Target, the C-terminal domain-containing protein of exocyst subunit EXOC6/Sec15 from Euteleosteomorpha (possibly one domain of it): MMFEMREQYGEILLKKWNLTFRQVLDQDNFSPIPVATEEEYRQFTSQFPFQDPELDKLPFPKKLPFSEFVPRVYSQLKEFIYACLKYYEDLHLRYASTHTHTHTHTHTYNI

Starting minibinder, 66 residues: PSMVSRLFRRLIDTTKSHLKEREKERRRKNKESGDDDDGDDDEGIVRVIRANMSQLVIFAADLLNN

Predicted complex (target, then binder):
Amino acid sequence: MMFEMREQYGEILLKKWNLTFRQVLDQDNFSPIPVATEEEYRQFTSQFPFQDPELDKLPFPKKLPFSEFVPRVYSQLKEFIYACLKYYEDLHLRYASTHTHTHTHTHTYNI
Amino acid sequence: PSMVSRLFRRLIDTTKSHLKEREKERRRKNKESGDDDDGDDDEGIVRVIRANMSQLVIFAADLLNN
Repeated sequence: MMFEMREQYGEILLKKWNLTFRQVLDQDNFSPIPVATEEEYRQFTSQFPFQDPELDKLPFPKKLPFSEFVPRVYSQLKEFIYACLKYYEDLHLRYASTHTHTHTHTHTYNI
Repeated sequence: PSMVSRLFRRLIDTTKSHLKEREKERRRKNKESGDDDDGDDDEGIVRVIRANMSQLVIFAADLLNN
């Protein structure tokens, strides 16, 4: 095979994610997200890394400086990274099953 | 480099290109009108795209570092 199965699957994931990202970007209306209460603000901003002290000072109701693009992309990026990690774990288990990597798993992880 | 790093780089580059295109269009409109008032809907959209871009950079740093 000119390509390893691992590399070919990774290219398929990357292509799928590029298309998904473009769809999110194309569908977004670039409207700031409204938040009416402190609870909505905390609940929303706790889902991803966000720090904006100037925005924290603003009274409610207020608007986040970004659009729905941000939470949608973050959710999709997490799913993509999870899919990549799961794929590599699955390949690792298959390799371990056929080769018995008793000496590498513990030491590699700890270092 | 990892596939994750390549994806983030592509996403950041695509978003920068989109922002640059929106910036060009906003500047052309301002030049034609002769009024550089930033109260337009196009100015608000550019501001949001810049905020989106800033968050993408933070996401990349967070998710790549785990």

The site is a largely hydrophobic helical surface on the target, including W17, F21, L25, F69, V70, Y74, L77 and I81. Acidic E11 lies at one edge, and loops carrying F30, P49, F66 and S67 border it. The binder lays two helices across this site. Nothing here is measured in a lab: the structures and the effect of every swap are computed.

## Design 1: F59->D

F59->D, in binder helix 2, is predicted to weaken binding. The phenylalanine rests against target F48, P49, V70 and Y74, whereas the aspartate variant cannot be placed reliably. The likely cost is trading a large nonpolar ring for a charge in hydrophobic surroundings. The starting sequence remains the working design.

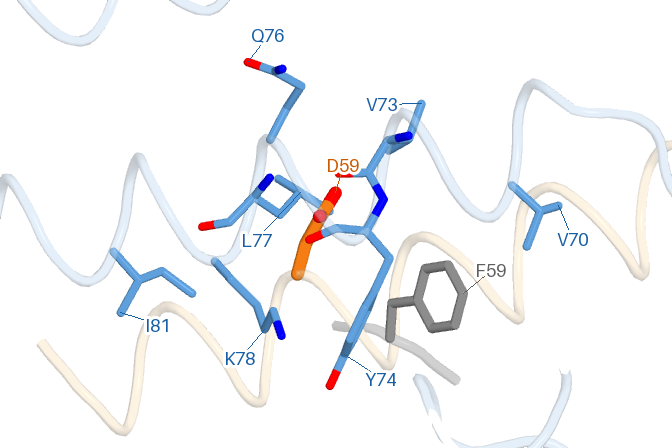
F59->D laid onto the earlier pose, with the old side chain gray, the new one orange and target residues, including V70, Y74 and L77, blue. Throughout, dashed lines are the polar contacts of just the one model drawn; some don't hold up in repeat predictions, and the text doesn't count them.

## Design 2: V4->T

With V4->T, near the start of helix 1, predicted affinity is about unchanged. Both side chains touch target I81. Threonine has valine's branched shape, which probably suffices here despite the added hydroxyl. The swap is not kept.

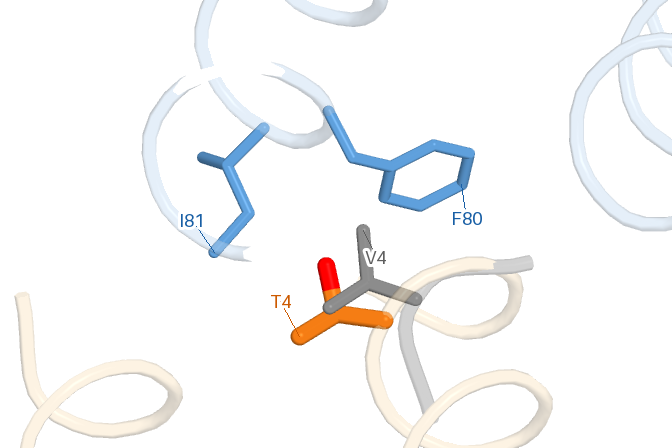
V4->T beside target F80 and I81.

## Design 3: H18->I and V48->F

Predicted affinity falls with H18->I in helix 1 and V48->F in helix 2. Beforehand, binder H18 touches target L25, and binder V48 nestles among target F30, P32, F66 and S67. The variant's placement is uncertain. Phenylalanine may crowd those loops, but the two effects cannot be separated. Both swaps are dropped.

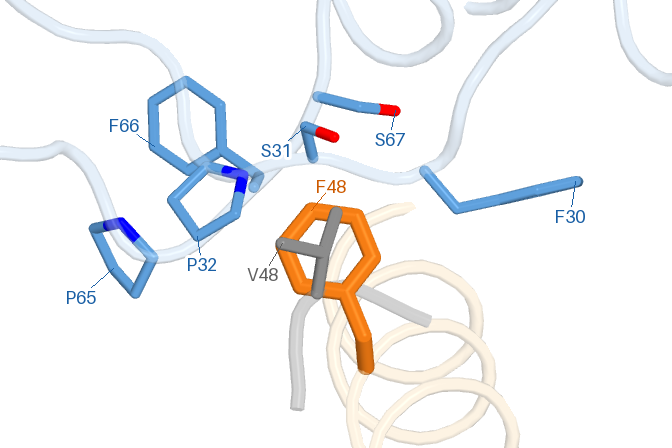
V48->F among target F30, P32, F66 and S67.

## Design 4: R22->I and N52->Y

Together, R22->I and N52->Y are predicted to weaken binding. Binder R22, in helix 1, lies against target F30. Binder N52, in helix 2, hydrogen-bonds to the backbone and side chain of target S67 and touches F69 and V70. The variant has no dependable pose. Tyrosine probably cannot reproduce the small amide's geometry, though losing the arginine may also matter. Neither swap stays.

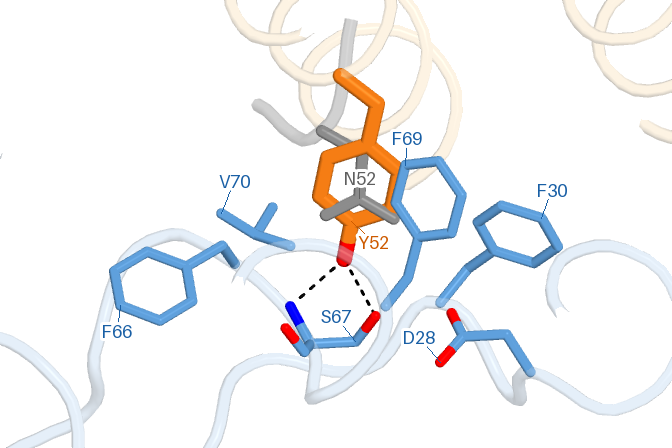
N52->Y with target F30, S67, F69 and V70.

## Design 5: R47->Q

R47->Q leaves predicted binding about level. The helix 2 arginine only grazes target P65, and glutamine finds no lasting partner, suggesting a peripheral position. Elsewhere, binder L7 picks up target L77 while binder F8 loses target I81. The working design is unchanged.

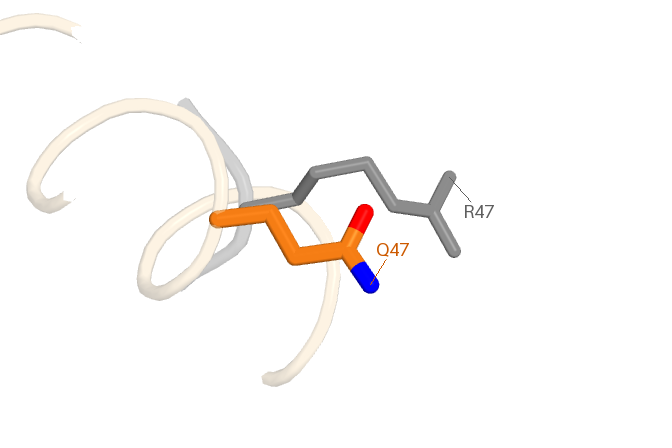
R47->Q, with no target residue near enough to draw.

## Design 6: L7->I and N52->Y

Combining L7->I with N52->Y lowers predicted affinity. Binder L7, in helix 1, contacts target W17 and F80, and binder N52 bonds to target S67, but the new contacts cannot be read with confidence. The tyrosine shared with design 4 is the natural suspect, although it is never tested alone. The pair is discarded.

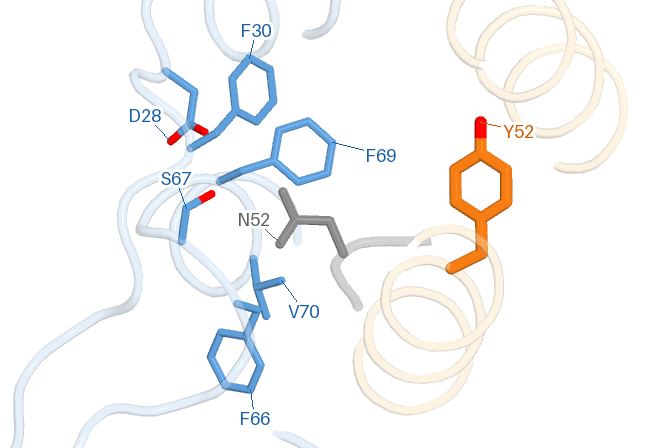
N52->Y laid onto the earlier pose, near target F66, S67 and F69.

## Design 7: V4->M and A51->Y

V4->M with A51->Y makes little difference to predicted affinity. The methionine only brushes target F80 and I81. In helix 2, the tyrosine keeps alanine's contacts with target P65 and F66, reaches F50 and hydrogen-bonds to D52. Binder D62 also gains a hydrogen bond to target Y74. The contacts do not explain why these additions bring no net benefit. Neither swap is carried forward.

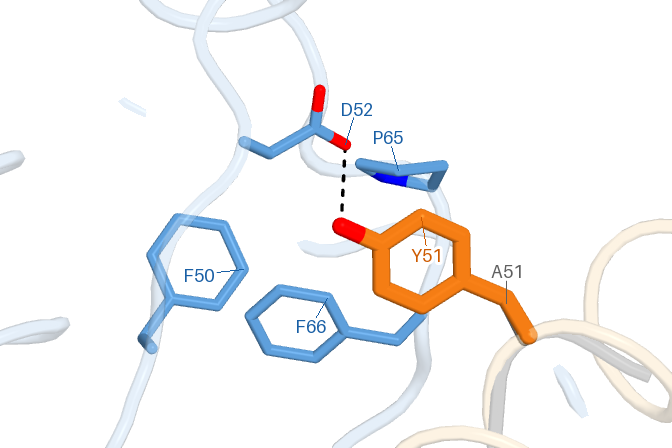
A51->Y beside target F50, D52, P65 and F66.

## Design 8: A51->W and N52->I

The neighbouring swaps A51->W and N52->I are predicted to weaken binding. The original residues meet the target's P65 to V70 stretch, and the variant has no clear position there. Isoleucine's side chain cannot hydrogen-bond to target S67. Since design 7 accommodates a ring at binder position 51, losing the asparagine seems the likelier cause, though tryptophan is bulkier still. Both are set aside.

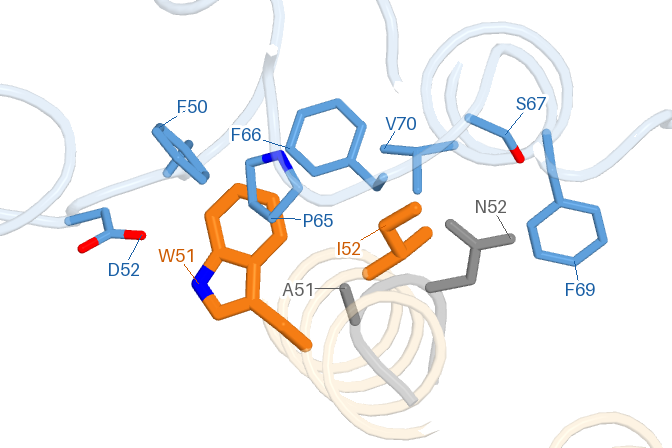
N52->I and A51->W laid onto the earlier pose, with target F50, P65, F66 and S67.

## Design 9: Q55->E and F59->I

Predicted affinity drops under Q55->E and F59->I. Binder Q55 hydrogen-bonds to the backbone of target P49 amid F50, F66 and V70, and binder F59 sits a helical turn along, against target F48 and Y74. No trustworthy pose emerges. Glutamate cannot donate that hydrogen bond and brings charge into a nonpolar patch, a plausible cause that this pair does not isolate. The working design stands.

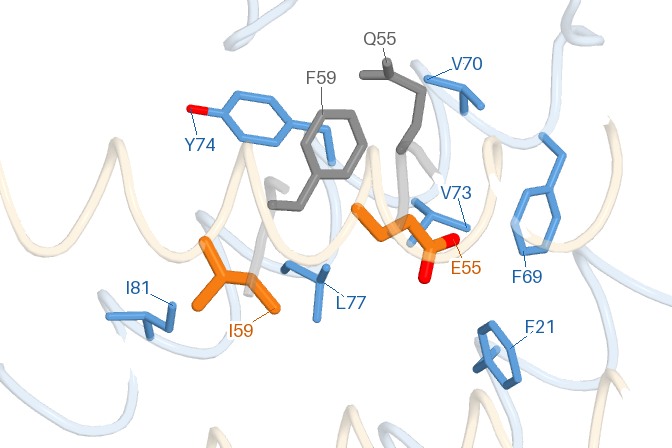
F59->I and Q55->E laid onto the earlier pose, near target V70, V73, Y74 and L77.

## Design 10: L11->F and L56->N

L11->F plus L56->N is predicted to weaken binding. Binder L11 meets target F21 and L77 from helix 1, and binder L56 meets target F69 and V73 from helix 2. The variant's contacts are unresolved. Crowding by the ring, burial of a polar amide, or both could be responsible. The leucines stay.

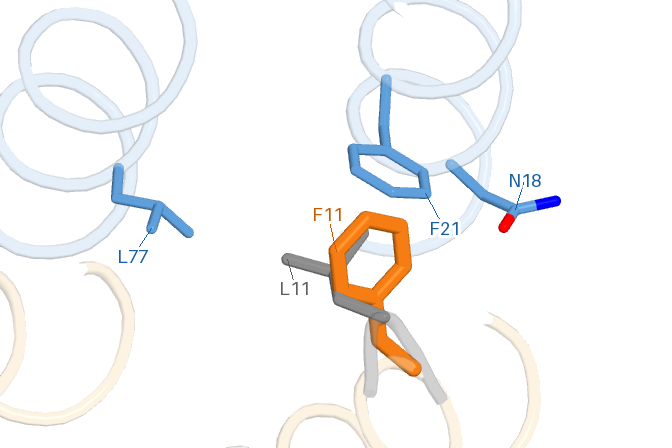
L11->F laid onto the earlier pose, beside target N18, F21 and L77.

## Design 11: H18->W and G44->Q

Predicted affinity rises with H18->W and G44->Q. Where histidine touches target L25, tryptophan spans target R22, L25 and F30 and hydrogen-bonds to D26. In helix 2, glutamine reaches target P32 from a position with no stable contact before. Binder R10 gains a salt bridge to target E11, and binder L7 meets target L77, while binder F8 and L63 lose target I81 and Y74, respectively. Both larger side chains plausibly help by covering more of the site's rim. This becomes the working design.

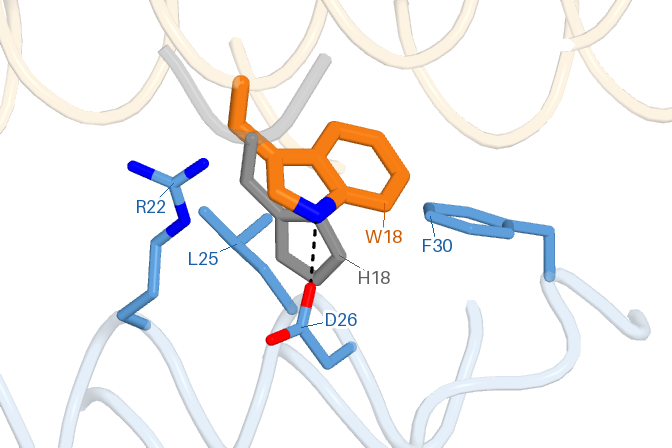
H18->W, with the old binder laid onto the new pose, among target R22, L25, D26 and F30.

## Design 12: E21->Q

After E21->Q in helix 1, predicted affinity holds steady. A salt bridge to target R22 becomes a hydrogen bond to the same residue, so a neutral polar partner appears to serve about as well. The working design keeps its glutamate.

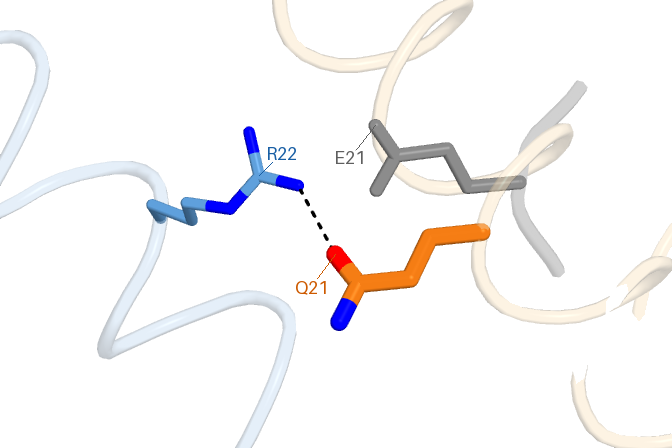
E21->Q next to target R22.

## Design 13: V4->T and F59->I

V4->T and F59->I together are predicted to strengthen binding. Binder position 4 gives up its faint contact with target I81. Isoleucine retains target F48 and Y74 but lacks phenylalanine's reach to P49, V70 and L77. Meanwhile, binder Q55 gains target F48 and re-forms its hydrogen bond to the P49 backbone, binder L63 gains target K78, and binder M3 loses target L14.

The smaller side chain may let helix 2 settle differently. V4->T was neutral in design 2, but on a different background, so the credit stays with the pair. The result also casts more suspicion on Q55->E in design 9. Both V4->T and F59->I are carried forward.

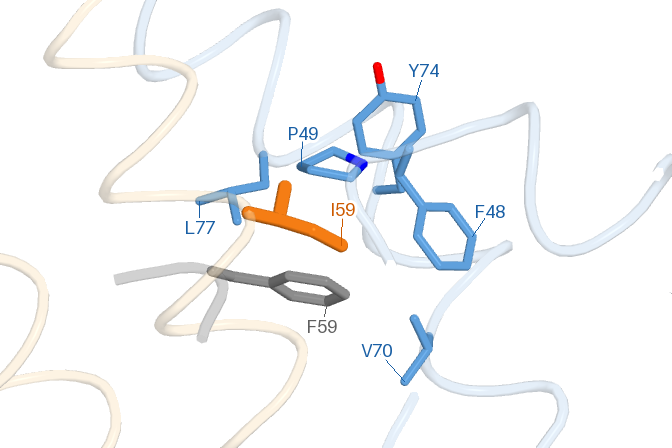
F59->I with target F48, P49, V70, Y74 and L77.

## Design 14: A60->Y and L63->G

Predicted affinity falls with A60->Y and L63->G, near the end of helix 2. Binder A60 skims target L77 and I81, and binder L63 lies against target L77, K78 and I81. Neither replacement holds a contact. Binder L64 also loses target I81, and binder L11 loses target W17. Glycine removes a hydrophobic side chain and may fray the helix, though the tyrosine could contribute. Neither is kept.

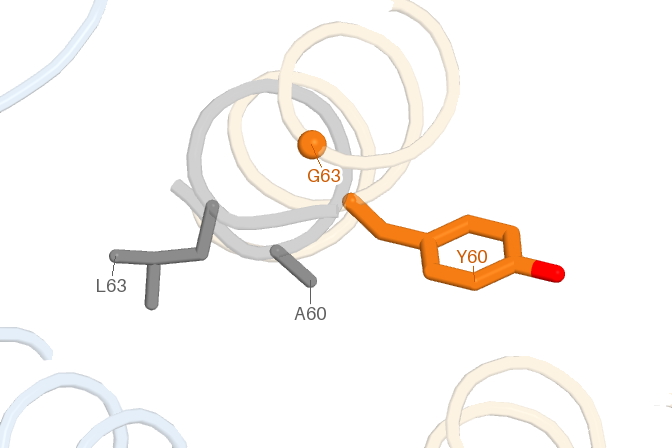
L63->G and A60->Y, with the old binder laid onto the new pose and no target residue within drawing range.

## Design 15: K24->R

K24->R has no appreciable effect on predicted binding. Neither side chain engages the target consistently from this helix 1 position, and the charge is conserved. The lysine stays.

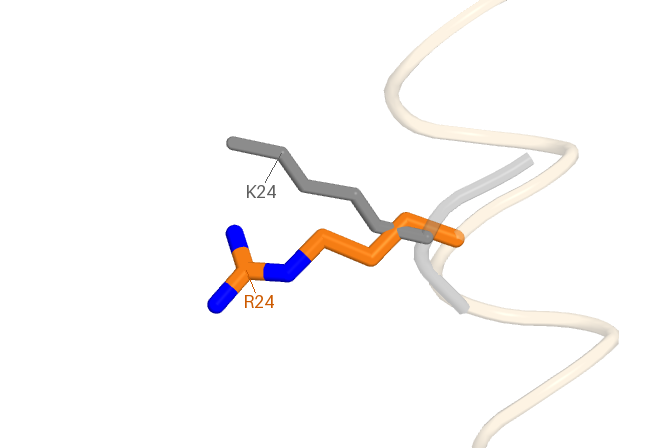
K24->R, with no target residue close enough to show.

## Design 16: R6->Y and N52->L

With R6->Y and N52->L, predicted affinity falls sharply. The swaps remove binder R6's salt bridges to target E7 and E11, along with the amide that bonds to target S67, and the variant's pose is uncertain. Leucine is close to asparagine in size, hinting that shape alone is insufficient, but the lost charge may share the blame. Both are dropped.

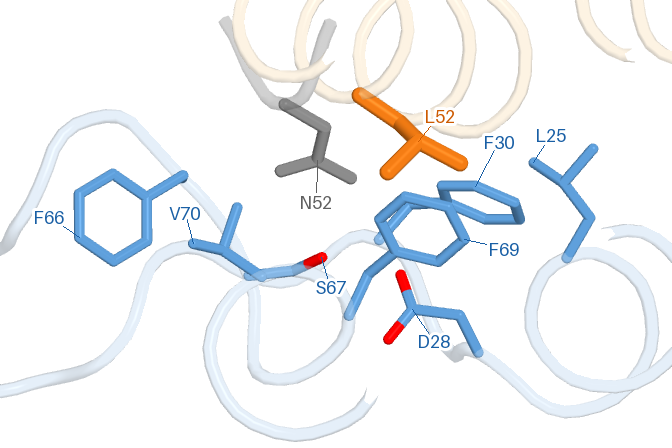
N52->L laid onto the earlier pose, near target F30, S67, F69 and V70.

## Design 17: L7->R

L7->R is predicted to strengthen binding greatly. Leucine lies against target L14, W17 and L77. Arginine instead forms salt bridges with target E7 and E11, hydrogen-bonds to the E7 backbone and rests on G10.

The binder shifts: its M3 meets target E7, its T4 meets target C84 and its F8 meets target L77. Binder R6 loses its bridge to target E11, and binder T14 loses target N18 and F21. A long, positive side chain appears to suit this acidic edge, and the repositioning may supply part of the gain. The swap joins the working design.

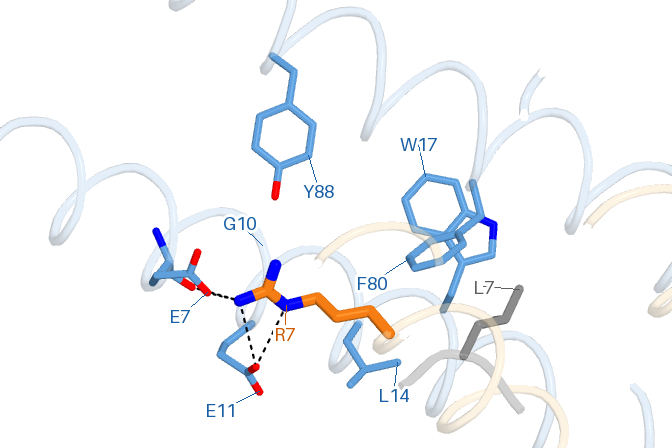
L7->R among target E7, G10, E11, L14 and W17.

## Design 18: R7->L and S54->R

R7->L with S54->R is predicted to weaken binding greatly. Leucine returns to target W17 and L77, giving up arginine's bonds to target E7 and E11. The pose shifts again, and binder M3, T4 and F8 lose their new contacts. Binder R6 bridges to those glutamates and binder T14 bonds to target N18, apparently without compensating. Binder position 54, in helix 2, has no persistent contact before or after, so the reversal of design 17 is the probable cause. Neither swap is kept.

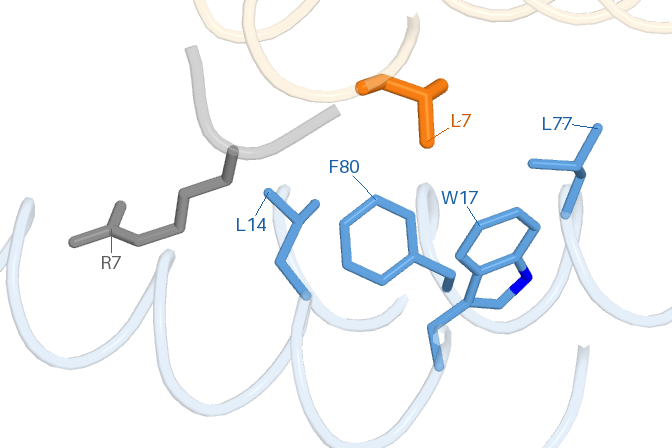
R7->L, with the old binder laid onto the new pose, beside target L14, W17, L77 and F80.

## The final design and what the target wants

Design 17 is the best overall, with predicted binding far stronger than at the start. It carries V4->T, L7->R, H18->W, G44->Q and F59->I.

Final sequence: PSMTSRRFRRLIDTTKSWLKEREKERRRKNKESGDDDDGDDDEQIVRVIRANMSQLVIIAADLLNN

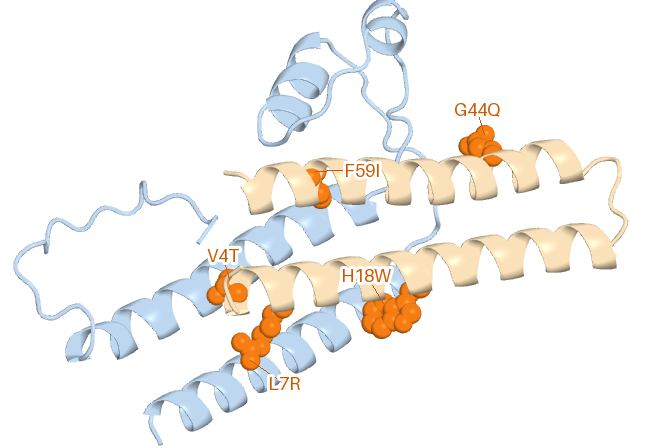
The final complex, with the target pale blue, the binder pale orange and side chains that differ from the start as orange spheres.

On binder helix 1, the predictions favor arginine at position 7, facing target E7 and E11. This is the clearest single-swap gain, and binder R10 adds charge nearby. Nonpolar binder F8 and L11 cover the target's hydrophobic centre around L77 and F80. Tryptophan at binder position 18 and glutamine at 44 are favored as a pair, ending up against target F21 and L25, and against P32, respectively.

On helix 2, they favor keeping compact V48 against the target loops, along with the amides of binder N52 and Q55, which hydrogen-bond to target S67 and the P49 backbone. Every design replacing N52 has lower predicted affinity, although each carries a second swap. Binder positions 59 and 63 appear to need hydrophobic side chains near target Y74 and L77, and isoleucine suffices at 59.

The predictions argue against aspartate at binder position 59 and, less directly because the swaps are paired, against glutamate at 55, asparagine at 56, glycine at 63 and phenylalanine at 11 or 48. The modest swaps tried at binder positions 21, 24 and 47 offer little either way.